# Mutating a minibinder against dual specificity protein phosphatase 23

A phenylalanine, the only one at the site, sits in a target loop right next to an aspartate. The surface around it is mostly loops, rich in charged and polar side chains. The target was dual specificity protein phosphatase 23 from Unionidae, possibly just one domain of it, and the binder was a 66-residue minibinder.

Target sequence: MASSSSKMPKNFSWVIDERLCGMGFPGQCENIMYLLENNVKCLISLSPEREPPVQDFKDLDFIPVKVLDFTPPSQEQIDHCLEVISKANIEGKAVGVHCAHGQGRTGTVLACYLVKFLNYSAKDAIQKIRLLRPGSIETSEQEQAIRDFDKRIHSPTD

Starting binder: QIYFSLYTEEQLEEMADDKRERSPELRERIERLEAEGSEKARRDAEFYRAVYELNLSFIDEYERRQ

Structure prediction before any mutation:
Amino acid sequence: MASSSSKMPKNFSWVIDERLCGMGFPGQCENIMYLLENNVKCLISLSPEREPPVQDFKDLDFIPVKVLDFTPPSQEQIDHCLEVISKANIEGKAVGVHCAHGQGRTGTVLACYLVKFLNYSAKDAIQKIRLLRPGSIETSEQEQAIRDFDKRIHSPTD
Amino acid sequence: QIYFSLYTEEQLEEMADDKRERSPELRERIERLEAEGSEKARRDAEFYRAVYELNLSFIDEYERRQ
Repeated sequence: MASSSSKMPKNFSWVIDERLCGMGFPGQCENIMYLLENNVKCLISLSPEREPPVQDFKDLDFIPVKVLDFTPPSQEQIDHCLEVISKANIEGKAVGVHCAHGQGRTGTVLACYLVKFLNYSAKDAIQKIRLLRPGSIETSEQEQAIRDFDKRIHSPTD
Repeated sequence: QIYFSLYTEEQLEEMADDKRERSPELRERIERLEAEGSEKARRDAEFYRAVYELNLSFIDEYERRQ
């Protein structure tokens, strides 16, 4: 009987145990198997150039969000990603976020999660994500988007 | 501004090579979307043009640093 072993995607790690992880491009079917085995049943894809092999895995919710390499997601895209994460977690599903290397675009979304849901400042969120996932947040524009998000979420309204 | 210090020289070379290799498929994709002409196709084409231009900019900066 032929069988396939699951395989952890490159640069895979949990940011919030059982709820939120980051990774590089999960280009093998075995990578998708690994995600499902670990209850990662929702995958946010930030790298529009390449689609991972998700078409044969009906239990995986695949959420493409088109973001240019080395740029941040827009503020609207950040809000969308965080809403997807929150909704999936309420349903008992873990969420994975990936781009090409799991560093720049991925790190930006993960830092914004800490800002919104764990009350981190932008500075502390950037520092925390880089500690957990070395090389994260690859450009000054990505850092600025996290700072802008922090300001927007925590600004007093008039 | 890209933090090039995050990458080894080998990683930068691989990134530049990959972007060069992917350029023809991006051009074809853009042309196909522009020919389709729908509003969604136009937005997608604008996005892939930005990817293409960013890839050229990355390659230029990498070569300047050599």

All structures and mutation effects here were inferred by computation, and none was measured. The starting binder had no reliably predicted pose. It served as the first lead, and each round compared one mutation with the current lead.

## Round 1: Y3→E

Compared with the starting binder, the Y3→E variant showed a loss of predicted affinity. An aromatic ring in the binder's N-terminal loop became a negatively charged side chain. Neither version had a dependable pose, so there were no contacts to explain the drop.

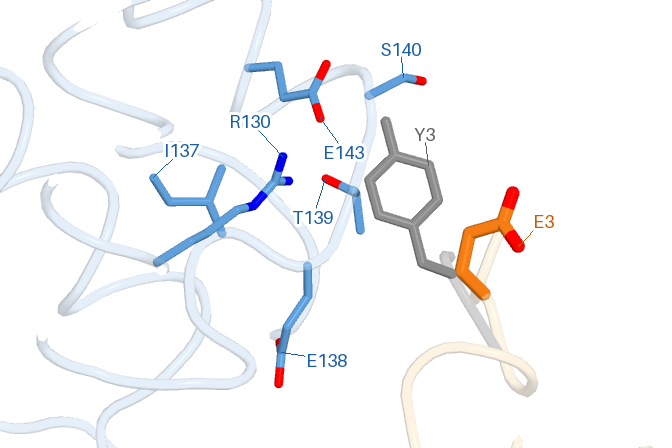
Y3→E near target E138, T139, S140 and E143, with the old side chain in gray, the new one in orange and target residues in blue. These views use one predicted model apiece and draw its polar contacts as dashes; the text counts only contacts that most of the models share.

## Round 2: Y3→D

For Y3→D, predicted binding was lower. Aspartate carries the same charge as glutamate on a shorter arm, and the placement remained uncertain. Either the added charge or the missing ring could have hurt these acidic variants.

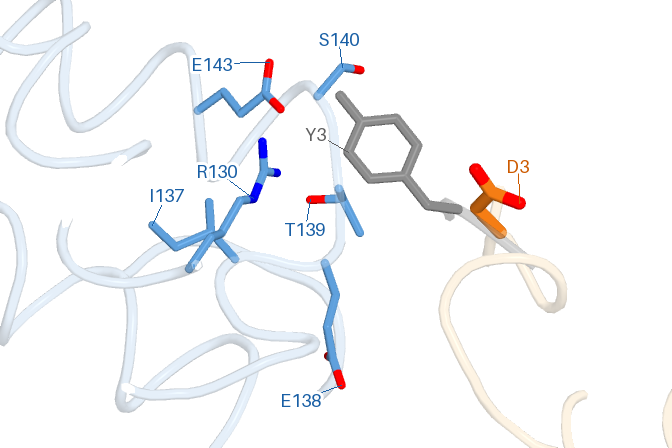
Y3→D with target R130, E138, S140 and E143.

## Round 3: M15→L

Incorporating M15→L was expected to reduce affinity. This kept a position in the binder's first helix hydrophobic while trading a flexible chain for a branched one. With no trustworthy pose on either side, the cause stayed open.

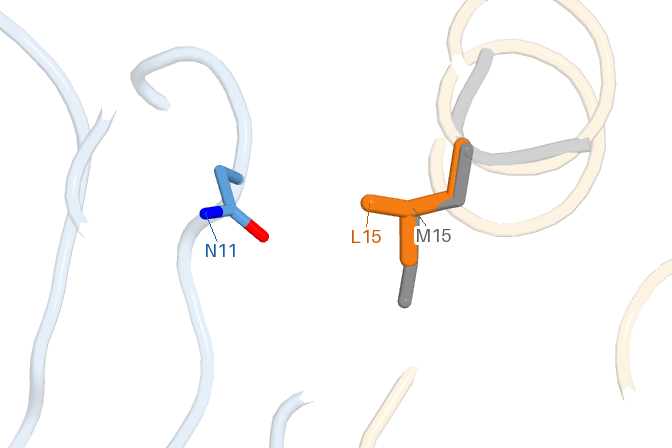
M15→L near target N11, with the old binder overlaid on the new pose.

## Round 4: M15→K

With M15→K, the modelled association improved, and this variant became the current lead. Where the methionine version had no settled position, binder K15 lay against target H101, hydrogen-bonded to Q103 and formed a salt bridge with E138. Lysine seemed well suited to this pocket of polar groups: its hydrocarbon stem can rest on a ring while its charged tip reaches an amide and a carboxylate.

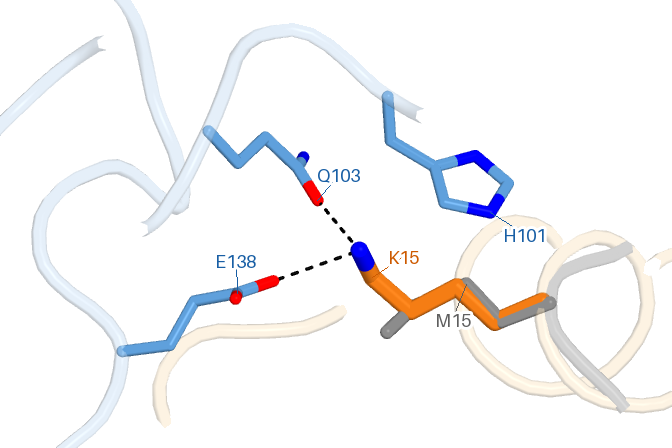
M15→K with target H101, Q103 and E138, the old binder superimposed on the new pose.

## Round 5: L6→R

L6→R hindered predicted binding. In the current lead, L6 in the binder's N-terminal loop rested against target R130, but the arginine variant could not be placed reliably. Putting a positive charge beside another arginine was a plausible cause, as was losing leucine's nonpolar contact.

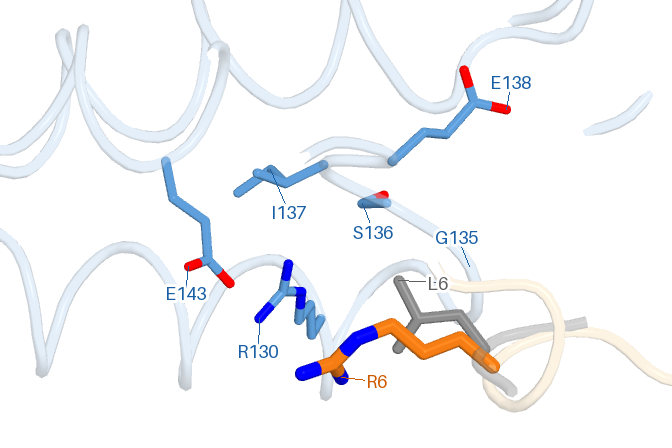
L6→R with target R130, I137, E138 and E143.

## Round 6: K15→F

K15→F sent predicted binding downward. The lysine's contacts with target H101, Q103 and E138 gave way to an uncertain pose. Phenylalanine could in principle stack on a histidine, but it has neither a hydrogen-bond donor for the glutamine nor a charge for the glutamate.

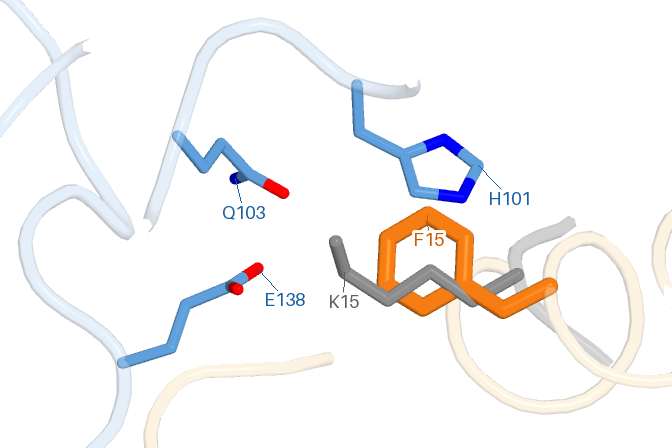
K15→F beside target H101, Q103 and E138.

## Round 7: R29→H

Relative to the current lead, the binder carrying R29→H lost predicted affinity. R29, in the first helix, had donated a hydrogen bond to the backbone of target E49, and the variant had no well-defined binding position. Histidine is shorter and usually neutral, so it may have been unable to span that gap.

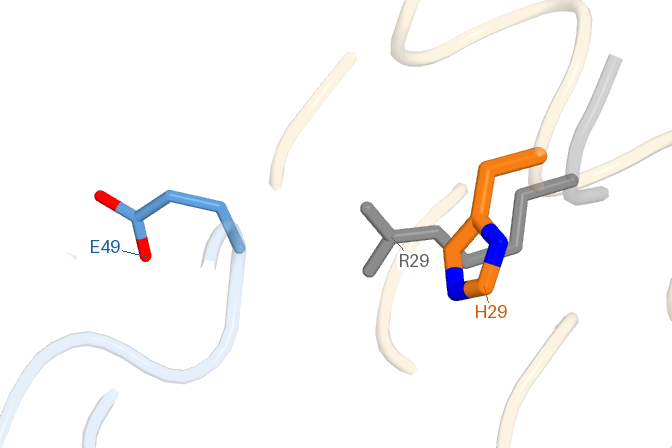
R29→H and target E49.

## Round 8: I2→F

For I2→F, computed binding was far lower. Binder I2 had nestled against target F70, and with phenylalanine the complex no longer had a credible arrangement. Pairing two aromatic rings can look attractive, but this spot apparently suited a compact, branched side chain better than a broad, flat one.

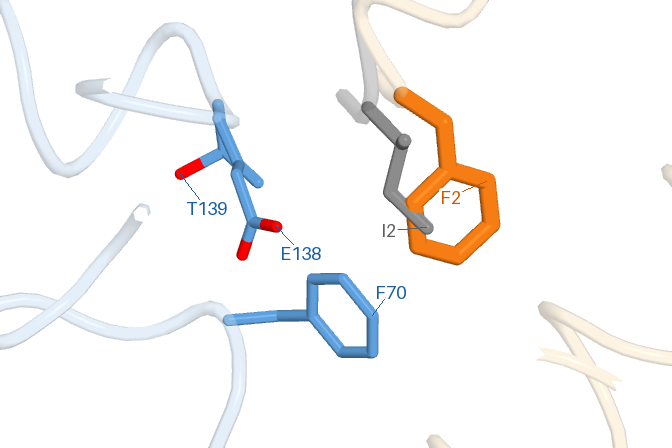
I2→F with target F70, E138 and T139.

## Round 9: K15→T

Incorporating K15→T was predicted to reduce affinity. No dependable pose remained to replace the lysine's links to target H101, Q103 and E138. Threonine can hydrogen-bond, but it is short and uncharged. Since methionine, leucine and phenylalanine also fell short here, the likely requirement was reach combined with a positive tip.

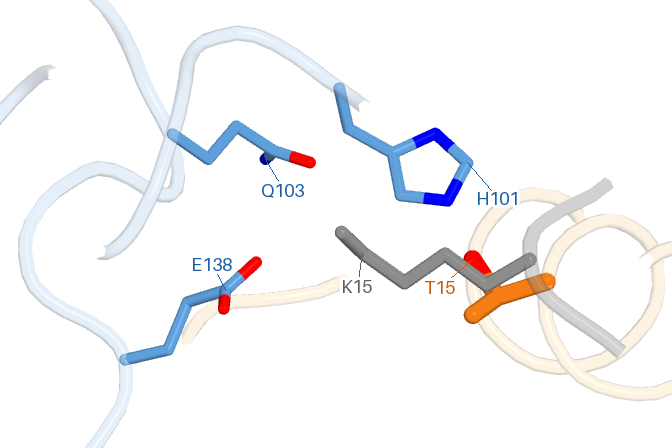
K15→T beside target H101, Q103 and E138.

## Round 10: E14→R

With E14→R, the modelled association deteriorated. E14, in the binder's first helix, had formed a salt bridge with target K10, and the variant's placement was unclear. Reversing the charge presumably turned attraction into repulsion. Neighboring binder positions 14 and 15 thus seemed to need opposite charges, each matched to its own partner.

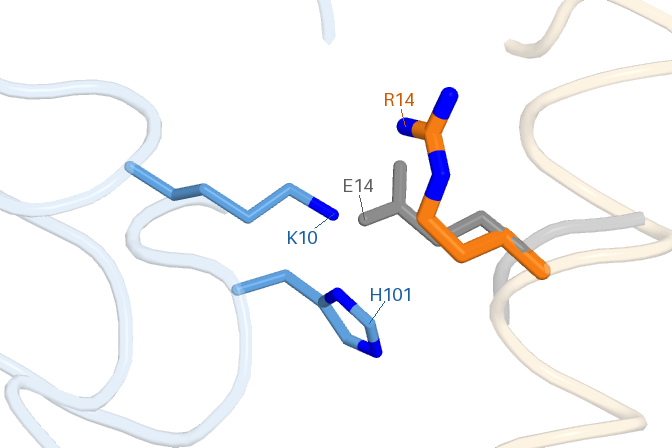
E14→R with target K10 and H101.

## Round 11: L6→E

L6→E hindered binding in the prediction. Glutamate might have paired with target R130, which the leucine had leaned on, yet no reliable pose emerged. With both charges faring worse at binder position 6, the simpler inference was that leucine's nonpolar surface mattered.

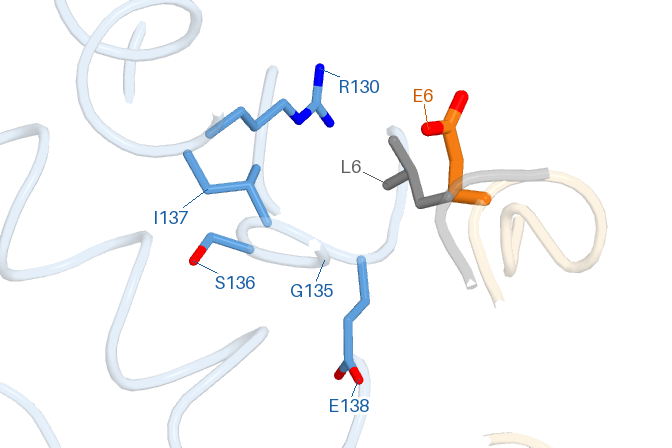
L6→E with target R130, G135, I137 and E138.

## Round 12: F47→H

F47→H moved predicted binding sharply downward. F47, in the binder's second helix, had lain across target K66, V67 and L68, whereas the histidine variant had no settled pose. A smaller, more polar ring probably covered this stretch of backbone and hydrocarbon less well.

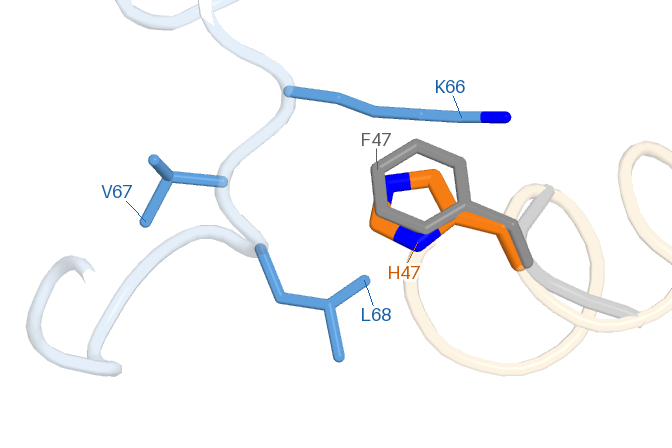
F47→H with target K66, V67 and L68, the variant overlaid on the earlier design's pose.

## Round 13: F47→Y

Against the current lead, the binder carrying F47→Y showed a gain in predicted affinity and took its place. Tyrosine kept phenylalanine's packing on target K66, V67 and L68, extended it to E49, and added hydrogen bonds to E49 and the V67 backbone. Elsewhere, binder I2 picked up contact with target T139.

Unlike histidine, tyrosine retains the full six-membered ring and puts its polar group at the edge. That seemed to suit a greasy patch bordered by hydrogen-bond acceptors.

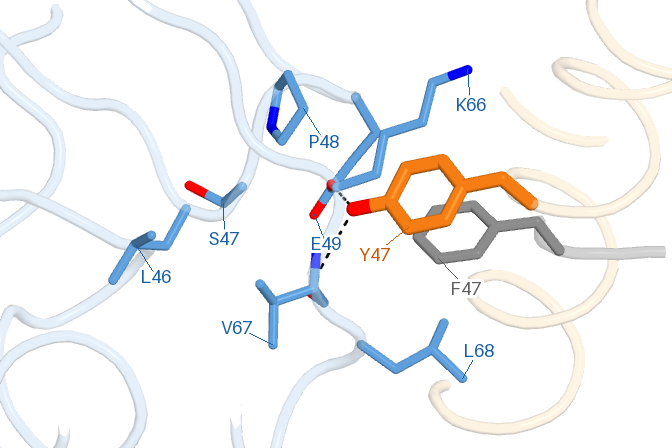
F47→Y with target E49, K66, V67 and L68.

## Round 14: L54→N

For L54→N, predicted binding was much higher, making this the current lead, with K15 and Y47 carried along. L54, in the second helix, had packed against target L68 and D69. Asparagine instead hydrogen-bonded to the D69 backbone, while binder Y47 lost its packing and hydrogen bond with V67.

Loops often leave backbone groups available, and an amide can satisfy them where leucine cannot. That may have helped, though the contact changes alone hardly explained so large a gain.

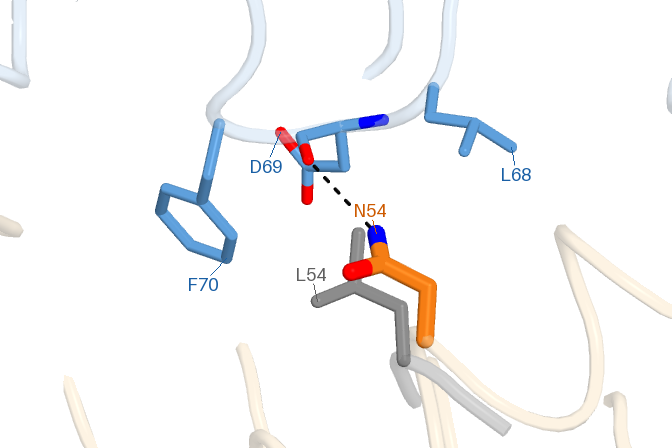
L54→N with target L68, D69 and F70.

## Round 15: Y3→T

Incorporating Y3→T was expected to cut affinity heavily. In the current lead, binder Y3 lay along target E138, T139, S140 and E143. Its backbone paired with that of E138, and its side chain hydrogen-bonded to E143 and the S140 backbone. Threonine only grazed E138.

The loss spread along the binder: Q1 gave up its backbone hydrogen bonds to target S140, and I2 left T139. The large side chain apparently helped seat the whole N-terminal segment.

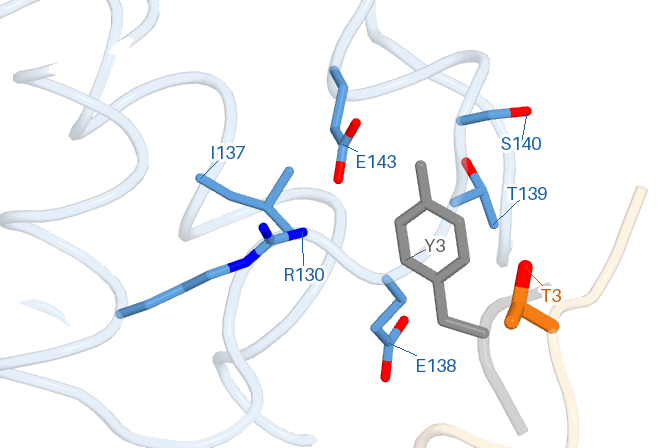
Y3→T with target E138, T139, S140 and E143.

## Round 16: I2→L

With I2→L, the computed association weakened. Isoleucine had packed on target F70 and T139, while leucine kept no consistent contact with the target. The two are isomers, so shape was the likely issue. Isoleucine branches next to the backbone, a feature that both leucine and the earlier phenylalanine lack.

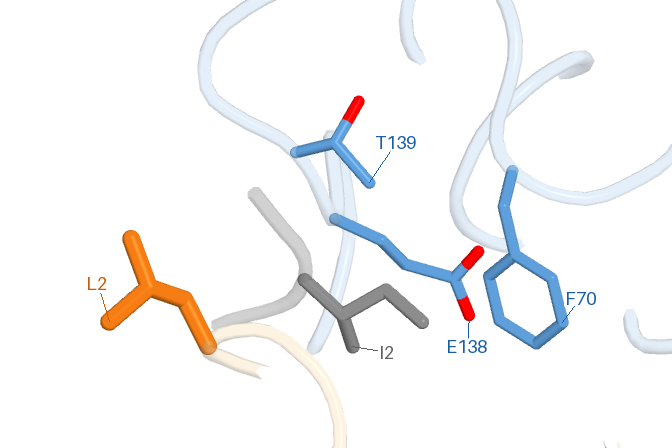
I2→L with target F70, E138 and T139.

## Round 17: K19→V

K19→V badly hindered predicted binding. K19, in the binder's first helix, had made a salt bridge with target D69, and the valine variant could not be positioned with confidence. Valine offers neither the length nor the charge for that pairing. It is also a poorer helix former, which may have contributed.

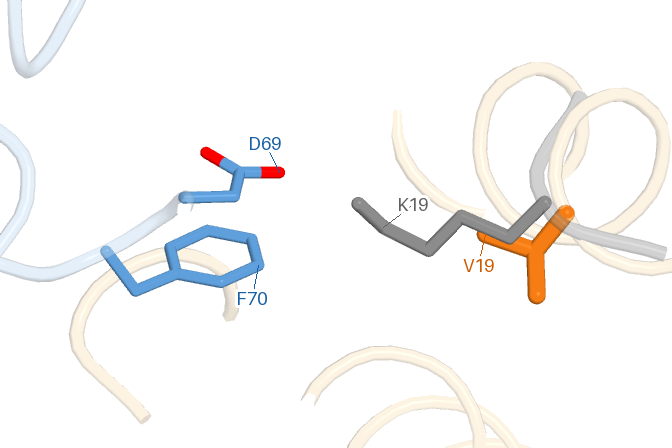
K19→V with target D69 and F70, the variant superimposed on the earlier design's pose.

## Round 18: Y3→F

Y3→F left predicted binding about level, and the current lead kept its tyrosine. Phenylalanine preserved the backbone pairing with target E138 and the packing along E138, T139, S140 and E143. Only the hydroxyl's hydrogen bonds to S140 and E143 disappeared. The ring therefore seemed to do most of the work, consistent with the poorer results for threonine, glutamate and aspartate.

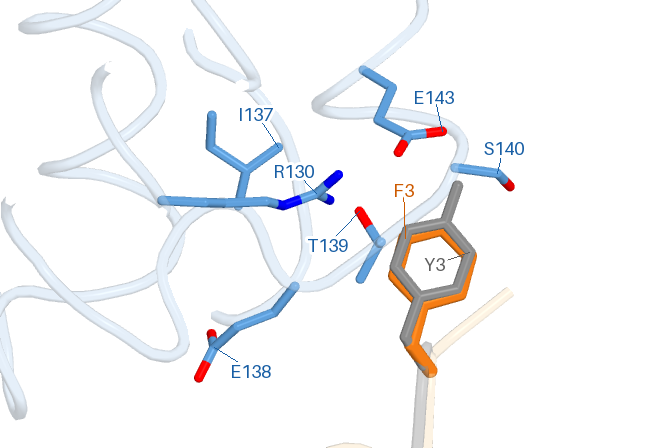
Y3→F with target E138, T139, S140 and E143.

## The resulting binder and what the target wants

The best design overall carried M15→K + F47→Y + L54→N. Its predicted binding was far better than that of the start, and its interface was confidently modelled.

Final binder: QIYFSLYTEEQLEEKADDKRERSPELRERIERLEAEGSEKARRDAEYYRAVYENNLSFIDEYERRQ

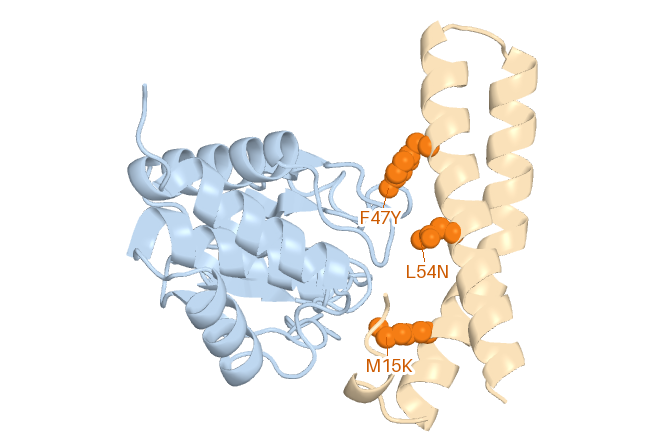
The final complex, with the target in pale blue, the binder in pale orange and the side chains that differ from the start as orange spheres.

In the binder's N-terminal loop, the predictions favored well-fitted packing. That meant isoleucine at position 2 against target F70 and T139, and tyrosine or phenylalanine at 3 along E138, T139, S140 and E143. Leucine was preferred at 6, where it ended up against E138 after earlier touching R130.

Along the first helix, they favored charged side chains matched to local partners: binder E14 for target K10, K15 for H101, Q103 and E138, and K19 for D69. Binder R29 supplied a long donor for the target's E49 backbone.

On the second helix, they favored tyrosine at 47, covering target K66 and L68 while hydrogen-bonding to E49, and asparagine at 54 for the D69 backbone. Binder D44 also paired with target K66, and F58 packed on F70, but neither was mutated, so their importance was untested.

The changes to avoid, going by these predictions, were leucine or phenylalanine at binder position 2, small or acidic residues at 3, either charge at 6, a charge reversal at 14, neutral replacements at 15 or 19, and histidine at 29 or 47.